The target was the RNA 2',3'-cyclic 3'-phosphodiesterase from Enteractinococcus.

Target sequence: MTRYFIGLMLPPPVQAHLTGLVNTIRAALPAQRPLKVSWNHPADLHCTLVFIGHSHDEHRLVISMTEVAAQLPATTLTLAGATHWLGRNSLAVPVKGADELGTAFIERMGQLSSDRWAGRRPFHGHVTIGRVRPRPRPAEDLFTQHIVEPVAWQATQVQLVRGTDASSGPRYRVVAHAPLAGPLNI

Starting minibinder sequence: MTKEEIYAAIDEILDENEDILDAAAENGGYPDAEGLQKLADKLKERGIDLEEEMSDDELEEYFK

Predicted structure:
């Protein structure tokens, strides 16, 4: 069914940057692969701030997101670091600069989340680029430790995103956005 | 059941029900309430009561 999250969809130049990284990883994989690999569509690449899940009150989500966003600064996001495992089978790239935003959104909207563990662990910004099943043993891991060339962009708004049941092409649709405040005067 | 046997059953169900982990990918690898309910239902079809076999903390750690 349809799920919501609040996050930061990647702009097209950053999507293309990560597509290059994915192609490098794909080229390193052997022809014989007992693994099932699913790469995210470039247009679906994003950094989640807070996962909501199913909701029957999209309007409430928009209002709450807008109120939270108005109290948080616009920020520079940077892809940097190495590919790593996230959870059971997700391959991710770190995002610097998202931690203040993600922490605030979880604190203020986490009670609306269908994740019963929301807020129990520190927020670390990331972009999931694919899923691998089963996760390879460390000696056979050709997916992690690929260094991403740093790329930066400005986050000046946050977005309410809805997953769709699309069987091909992008699966996410931005249904609302909310501006962040201007830069902090520090 | 041993914890290893429970984990193996969970792994098999997740392999057979790709939608649970695909949805969890939207949340850093953690399933939502719907995904956890589907997992619990599939385990019950195998005679396994997830709430009796795993604490909430143990289940969170499994997905970590």
């Amino acid at each position: 069914m349809t799920r919501y999250f609040i996050g930061l969809m990647l702009p097209p130049p950053v999507q293309a940057h990560l597509t290059g990284l994915v192609n490098t990883i794909r080229a390193a994989l052997p022809a014989q692969r007992p693994l099932k690999v699913s790469w995210n569509h470039p247009a679906d690449l994003h950094c989640t701030l807070v996962f909501i899940g199913h909701s029957h009150d999209e309007h409430r989500l928009v209002i709450s997101m807008t109120e939270v966003a108005a109290q948080l600064p616009a920020t520079t996001l940077t892809l940097a670091g190495a590919t790593h495992w996230l959870g059971r089978n997700s391959l991710a790239v770190p995002v610097k600069g998202a931690d203040e935003l993600g922490t605030a959104f979880i604190e203020r909207m986490g009670q609306l989340s269908s994740d019963r563990w929301a807020g129990r662990r520190p927020f670390h910004g990331h972009v999931t680029i694919g899923r691998v099943r089963p996760r390879p043993r460390p000696a056979e891991d050709l997916f992690t430790q690929h260094i991403v060339e740093p790329v930066a962009w400005q986050a000046t708004q946050v977005q309410l995103v809805r997953g769709t049941d699309a069987s091909s092409g992008p699966r996410y649709r931005v249904v609302a956005h909310a501006p962040l405040a201007g830069p902090l005067n520090i | 059941m041993t914890k290893e046997e429970i984990y193996a059953a969970i792994d098999e169900i997740l392999d057979e029900n790709e939608d649970i982990l695909d949805a969890a990918a939207e949340n850093g690898g953690y399933p939502d309430a719907e995904g956890l309910q589907k997992l619990a239902d599939k385990l019950k079809e195998r005679g396994i009561d997830l709430e009796e076999e795993m604490s909430d903390d143990e289940l969170e750690e499994y997905f970590k």

Every structure and binding outcome described here came from computation rather than from experiment.

The first variant carried F63L, in helix 4 of the binder, where F63 had packed against target R88 and W117. When F63L was applied, predicted binding stayed about the same. L63 still rested on W117 but no longer reached R88. Elsewhere, binder L14 picked up packing on R88, and binder E26 replaced D32 and E34 as the salt-bridge partner of target R3. An aromatic ring therefore seemed dispensable at position 63, perhaps because leucine still offered the tryptophan a nonpolar surface. The starting sequence remained the working design.

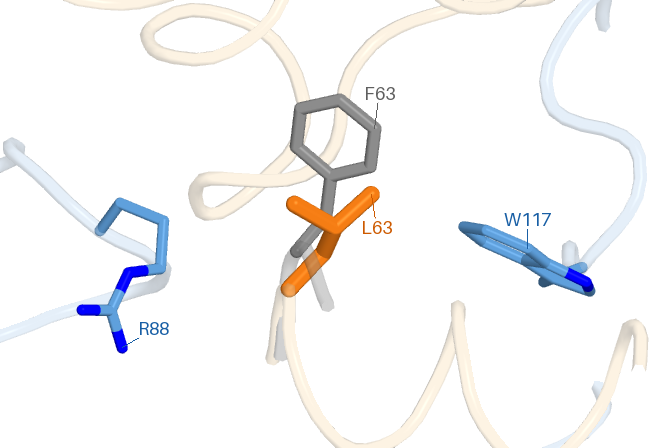
F63L beside target R88 and W117, with the old side chain in gray, the new one in orange and target residues in blue. Dashes in these pictures mark polar contacts in a single prediction; the text goes by what most predictions agree on, which may be fewer bonds.

E34S changed a helix 3 glutamate that had formed a salt bridge with target R3. For E34S, computed binding to the target was steady. S34 made no lasting contact, and binder A23 and D32 lost their packing and salt bridge with R3, respectively, while binder E26 gained a salt bridge to it. With other acidic side chains able to serve this arginine, the pairing from position 34 was probably replaceable. The edit was not kept.

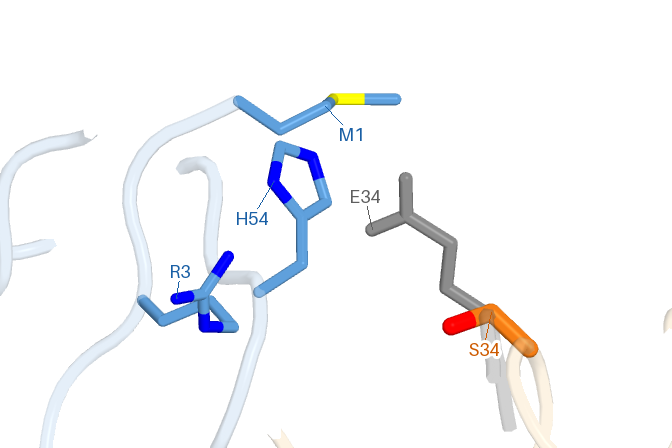
E34S, shown with target M1, R3 and H54.

F63D put an aspartate in place of the binder ring that lay against target R88 and W117. Once F63D was introduced, the predicted interaction weakened sharply. The complex could not be modelled with confidence, so no new contacts could be read. Since leucine had been tolerated, the likely problem was a short, charged group at a site suited to nonpolar packing. A carboxylate is costly to strip of water, and the nearby arginine apparently did not compensate. The variant was dropped.

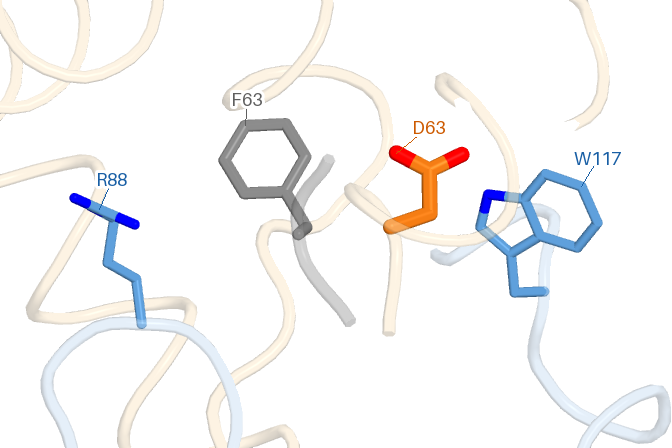
F63D, shown with target R88 and W117.

Y62W enlarged a helix 4 residue that had packed on target R88 and hydrogen-bonded to it through both side-chain and backbone contacts. Y62W had no appreciable effect on predicted binding. W62 kept the packing and the backbone hydrogen bond but lost the side-chain one. This suggested that the tyrosine hydroxyl was not essential and that either aromatic ring could give the arginine a flat surface to lie against. The working design kept Y62.

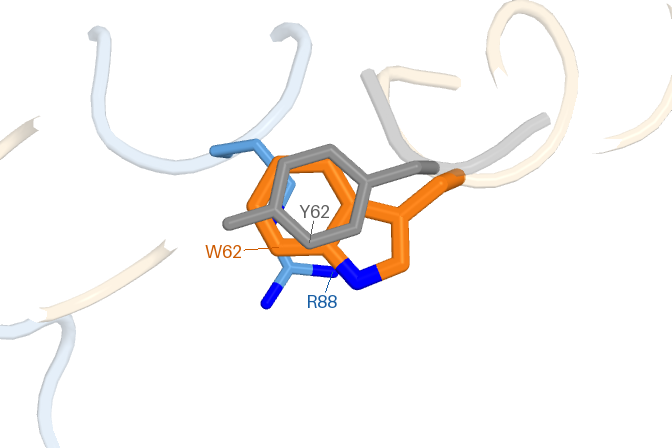
Y62W, shown with target R88.

E34D shortened the binder glutamate that paired with target R3 while preserving its charge. When E34D was applied, modelled binding persisted essentially unchanged. D34 had no stable contact with the target, and binder D32 stopped packing on target S114. The aspartate was presumably too short to hold the salt bridge. As with serine, losing that bridge cost little, as is common for ion pairs exposed to water. The edit was not carried forward.

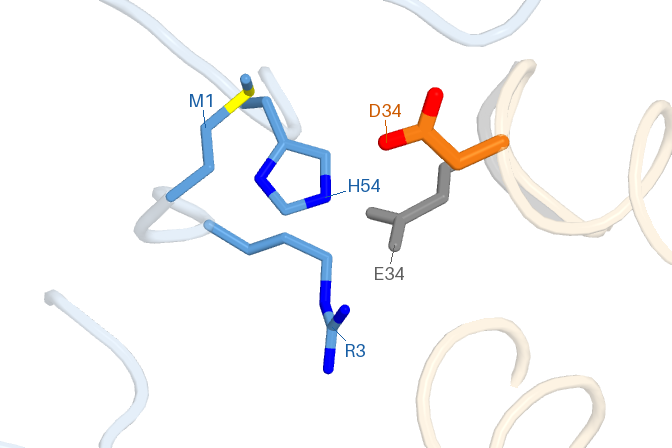
E34D, shown with target M1, R3 and H54.

D11W placed a large aromatic residue in helix 1, where D11 had formed a salt bridge with target R88. For D11W, predicted binding held level. W11 packed on target P134 instead, while binder D15 gained a salt bridge with target R133 and binder L21 packed on R88. These contacts may have offset the lost ion pair, or position 11 may simply have contributed little. The working design stayed as it was.

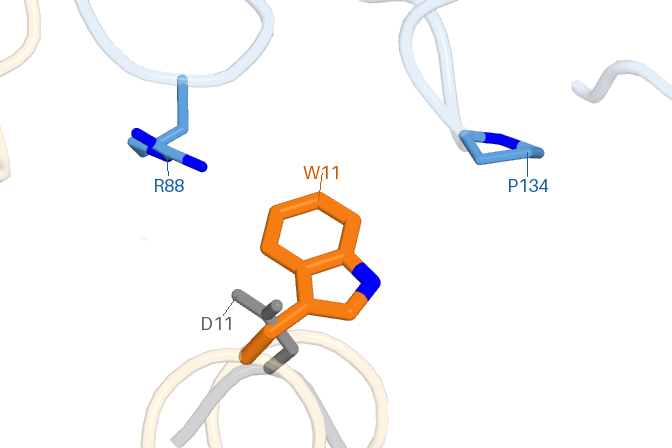
D11W, shown with target R88 and P134.

L59I+E60W altered neighbouring residues in helix 4. Both had packed on target W117, and E60 had also formed salt bridges with target R120 and R121. Once the pair was introduced, the computed interaction weakened, and no reliable bound arrangement emerged. E60W removed a negative charge beside the arginines and added bulk, while L59I brought in a beta-branched side chain, which generally suits a helix less well. Either could have disturbed the fit around W117, and their effects could not be separated. Neither was kept.

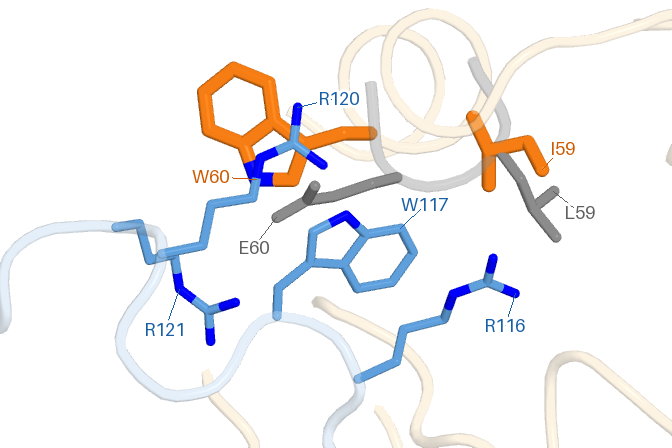
L59I+E60W, shown with target R116, W117, R120 and R121.

L36D+Y62D put aspartates in helices 3 and 4. Binder L36 had lain against target R116 and W117, and Y62 had packed on and hydrogen-bonded to target R88. The combination weakened predicted binding and left the binder's placement too uncertain for contacts to be assigned. Although both sites faced arginines, added negative charge seemed a poor substitute for the packing of larger side chains. The loss could not be pinned on either edit, and both were discarded.

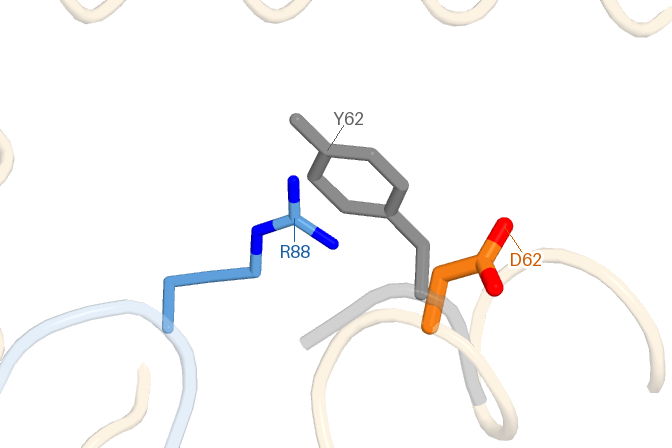
Y62D beside target R88, with the variant laid onto the earlier design's pose.

K38Q removed a positive charge from helix 3, at a position with no consistent target contact. When K38Q was applied, predicted binding strengthened. Q38 did not engage the target either, but contacts shifted elsewhere. Binder L21 gained a backbone hydrogen bond to target R131, binder A23 packed on target F51, and binder E26 paired with target R3. Binder A25 lost its packing on R131, and binder D32 lost its R3 salt bridge and its packing on target S114. No direct contact explained the gain, though a more negative binder may have better suited this arginine-rich surface. K38Q entered the working design.

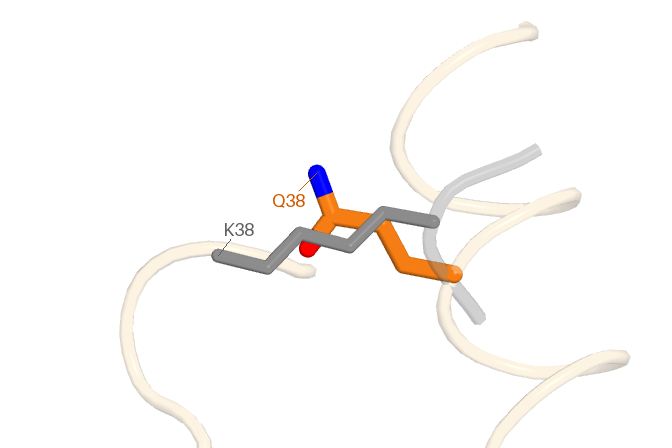
K38Q, with no target residue close enough to be drawn.

A25S added a hydroxyl to a helix 2 alanine that only grazed target H46, T128 and Y172 in the working design. For A25S, computed binding was higher. S25 made a backbone hydrogen bond with H46. In addition, binder L14 packed on target R88, binder D15 gained a backbone hydrogen bond to target R133, and binder D22 formed a salt bridge with target R3. The links from binder E18 to target K36 and from binder A33 to target S114 were lost. A small polar residue plausibly matched the polar groups on these target strands better than alanine did. A25S was carried forward with K38Q.

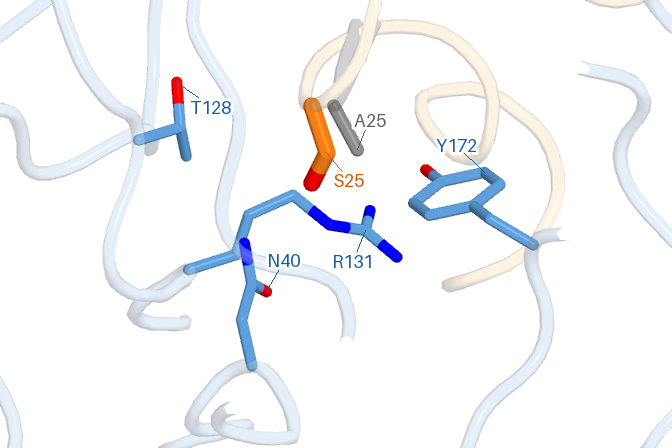
A25S, shown with target N40, T128, R131 and Y172.

D49N neutralized a binder loop residue that had no sustained contact with the target. Once D49N was introduced, the modelled interaction persisted much as before. N49 likewise stayed out of the interface. Removing a negative charge here had no evident cost, so overall charge alone seemed an incomplete explanation for the effect of K38Q. The working design retained D49.

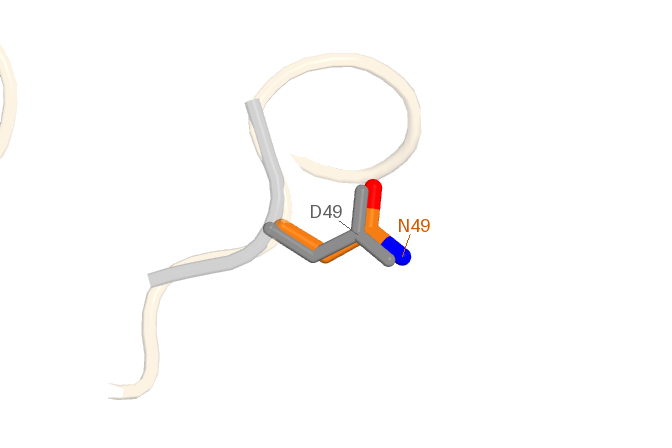
D49N, with no target residue near enough to be shown.

N27Q+G28F enlarged adjacent residues in the loop after helix 2. Binder N27 had packed on target F51 and D115 and hydrogen-bonded to D115, while G28 had only brushed target L86, G87 and H126. The pair weakened predicted binding, and the binder shifted on the target. Q27 now packed on target F5, T48 and F51, with hydrogen bonds to H46 and T48 and a backbone one to H126. F28 took over the packing on F51 and D115. Among other changes, the backbone hydrogen bonds from binder D15 to target R133 and from binder L21 to target R131 disappeared. The added bulk probably won local contacts at the expense of the wider fit, although neither edit was isolated. Both were set aside.

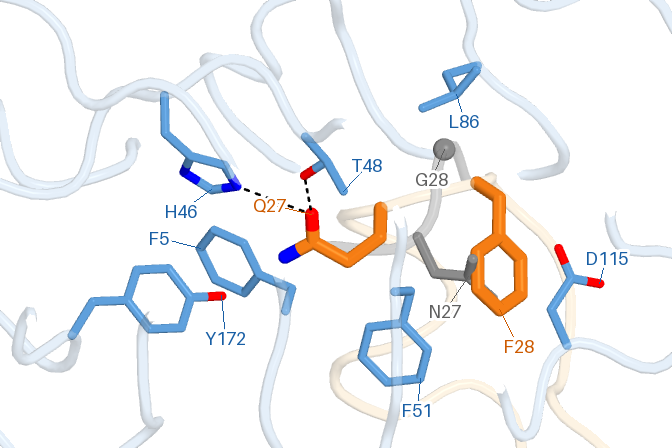
N27Q+G28F, shown with target F5, H46, T48, F51, L86, D115 and Y172.

E18N+E34S replaced glutamates in helices 2 and 3. Binder E18 had formed salt bridges with target R131 and R133, along with a backbone hydrogen bond to R131 and packing on R133. Binder E34 by then rested on target M1. When E18N+E34S was applied, predicted binding strengthened. N18 exchanged the salt bridges for hydrogen bonds to the same arginines and kept the other contacts, while S34 had no regular partner. Binder S25 gained packing on target T128, and binder N27 lost its packing on target D115. The shorter amide may have let helix 2 settle more closely. The earlier neutral result for E34S pointed toward E18N, but it came from a different background, so the attribution stayed tentative. Both edits joined the working design.

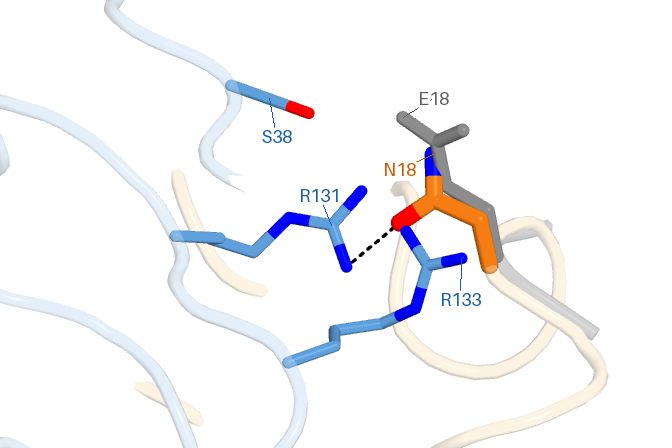
E18N, shown with target S38, R131 and R133.

G28Q gave a side chain to the binder loop glycine, which lay in light contact with target L86 and H126. For G28Q, predicted binding was lower. Q28 packed on H126, but binder L14 lost its packing on target R88. Both variants with a larger residue at position 28 had now fared worse, which suggested that the loop needed either glycine's small size or its freedom to adopt unusual backbone angles. G28 was retained.

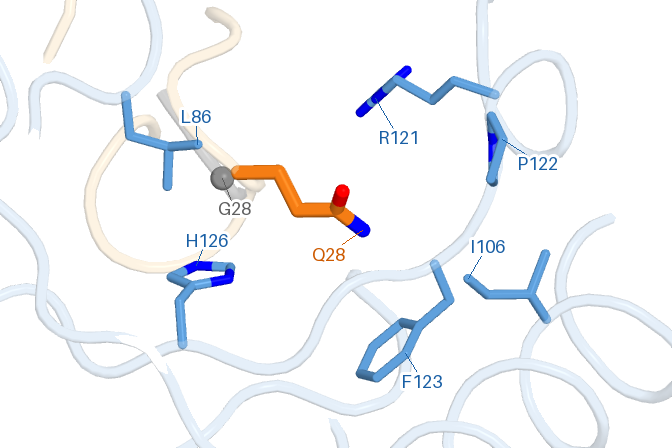
G28Q, shown with target L86, I106, R121, P122, F123 and H126.

L21M+G29A combined a helix 2 edit with one in the following loop. Binder L21 had made a backbone hydrogen bond to target R131, and G29 had skimmed target L86, G87, R88 and S90. Once the pair was introduced, the computed interaction weakened greatly. M21 kept the backbone bond, and A29 still lightly touched L86, G87 and S90. However, binder L14 and D15 lost their packing on target R88 and P134, respectively, and binder N18 lost its backbone hydrogen bond to R131. The new methyl group may have strained the loop, or methionine may have changed how the helices sat together. Contacts at the edited sites did not explain so large a drop, and neither edit was kept.

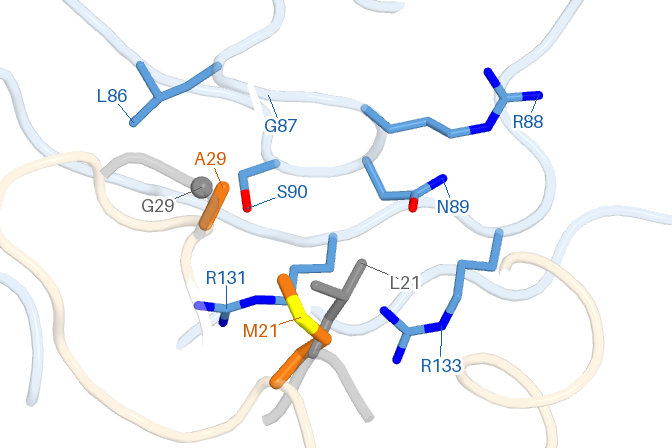
L21M+G29A, shown with target L86, G87, R88, N89, S90, R131 and R133.

The best design overall carried E18N+A25S+E34S+K38Q. It was predicted to bind far better than the starting design, and its interface was modelled with confidence.

Final sequence: MTKEEIYAAIDEILDENNDILDAASENGGYPDASGLQQLADKLKERGIDLEEEMSDDELEEYFK

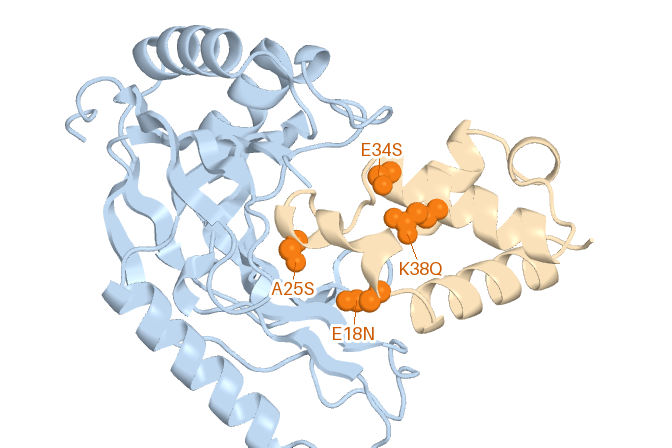
The whole final complex, with the target in pale blue, the binder in pale orange and the side chains that differ from the start as orange spheres.

Taken together, the predictions favored a binder that combined nonpolar packing around target W117 with polar partners for the target's arginines. Binder Y30, L36, L59 and F63 gathered around W117, while binder D56, D57 and E60 paired with target R120, D56 also reaching R116. Position 63 appeared to need a hydrophobic side chain, with phenylalanine or leucine serving, and position 62 accepted tyrosine or tryptophan against target R88. Along the target's strands, binder D22, E26 and D32 paired with R3, and E26 also packed among F5, F51 and Y172, though these binder positions were never varied.

The predicted gains came with a small polar serine at binder position 25, a neutral glutamine at 38, and asparagine at 18 facing target R131 and R133, introduced together with serine at the tolerant position 34. The predictions disfavored aspartate at 63 and glutamine at 28, as well as the pairs L36D+Y62D, L59I+E60W, N27Q+G28F and L21M+G29A. On that evidence they favored preserving the packing around target W117 and R88 and keeping the binder loop at 27 to 29 compact, with its glycines in place.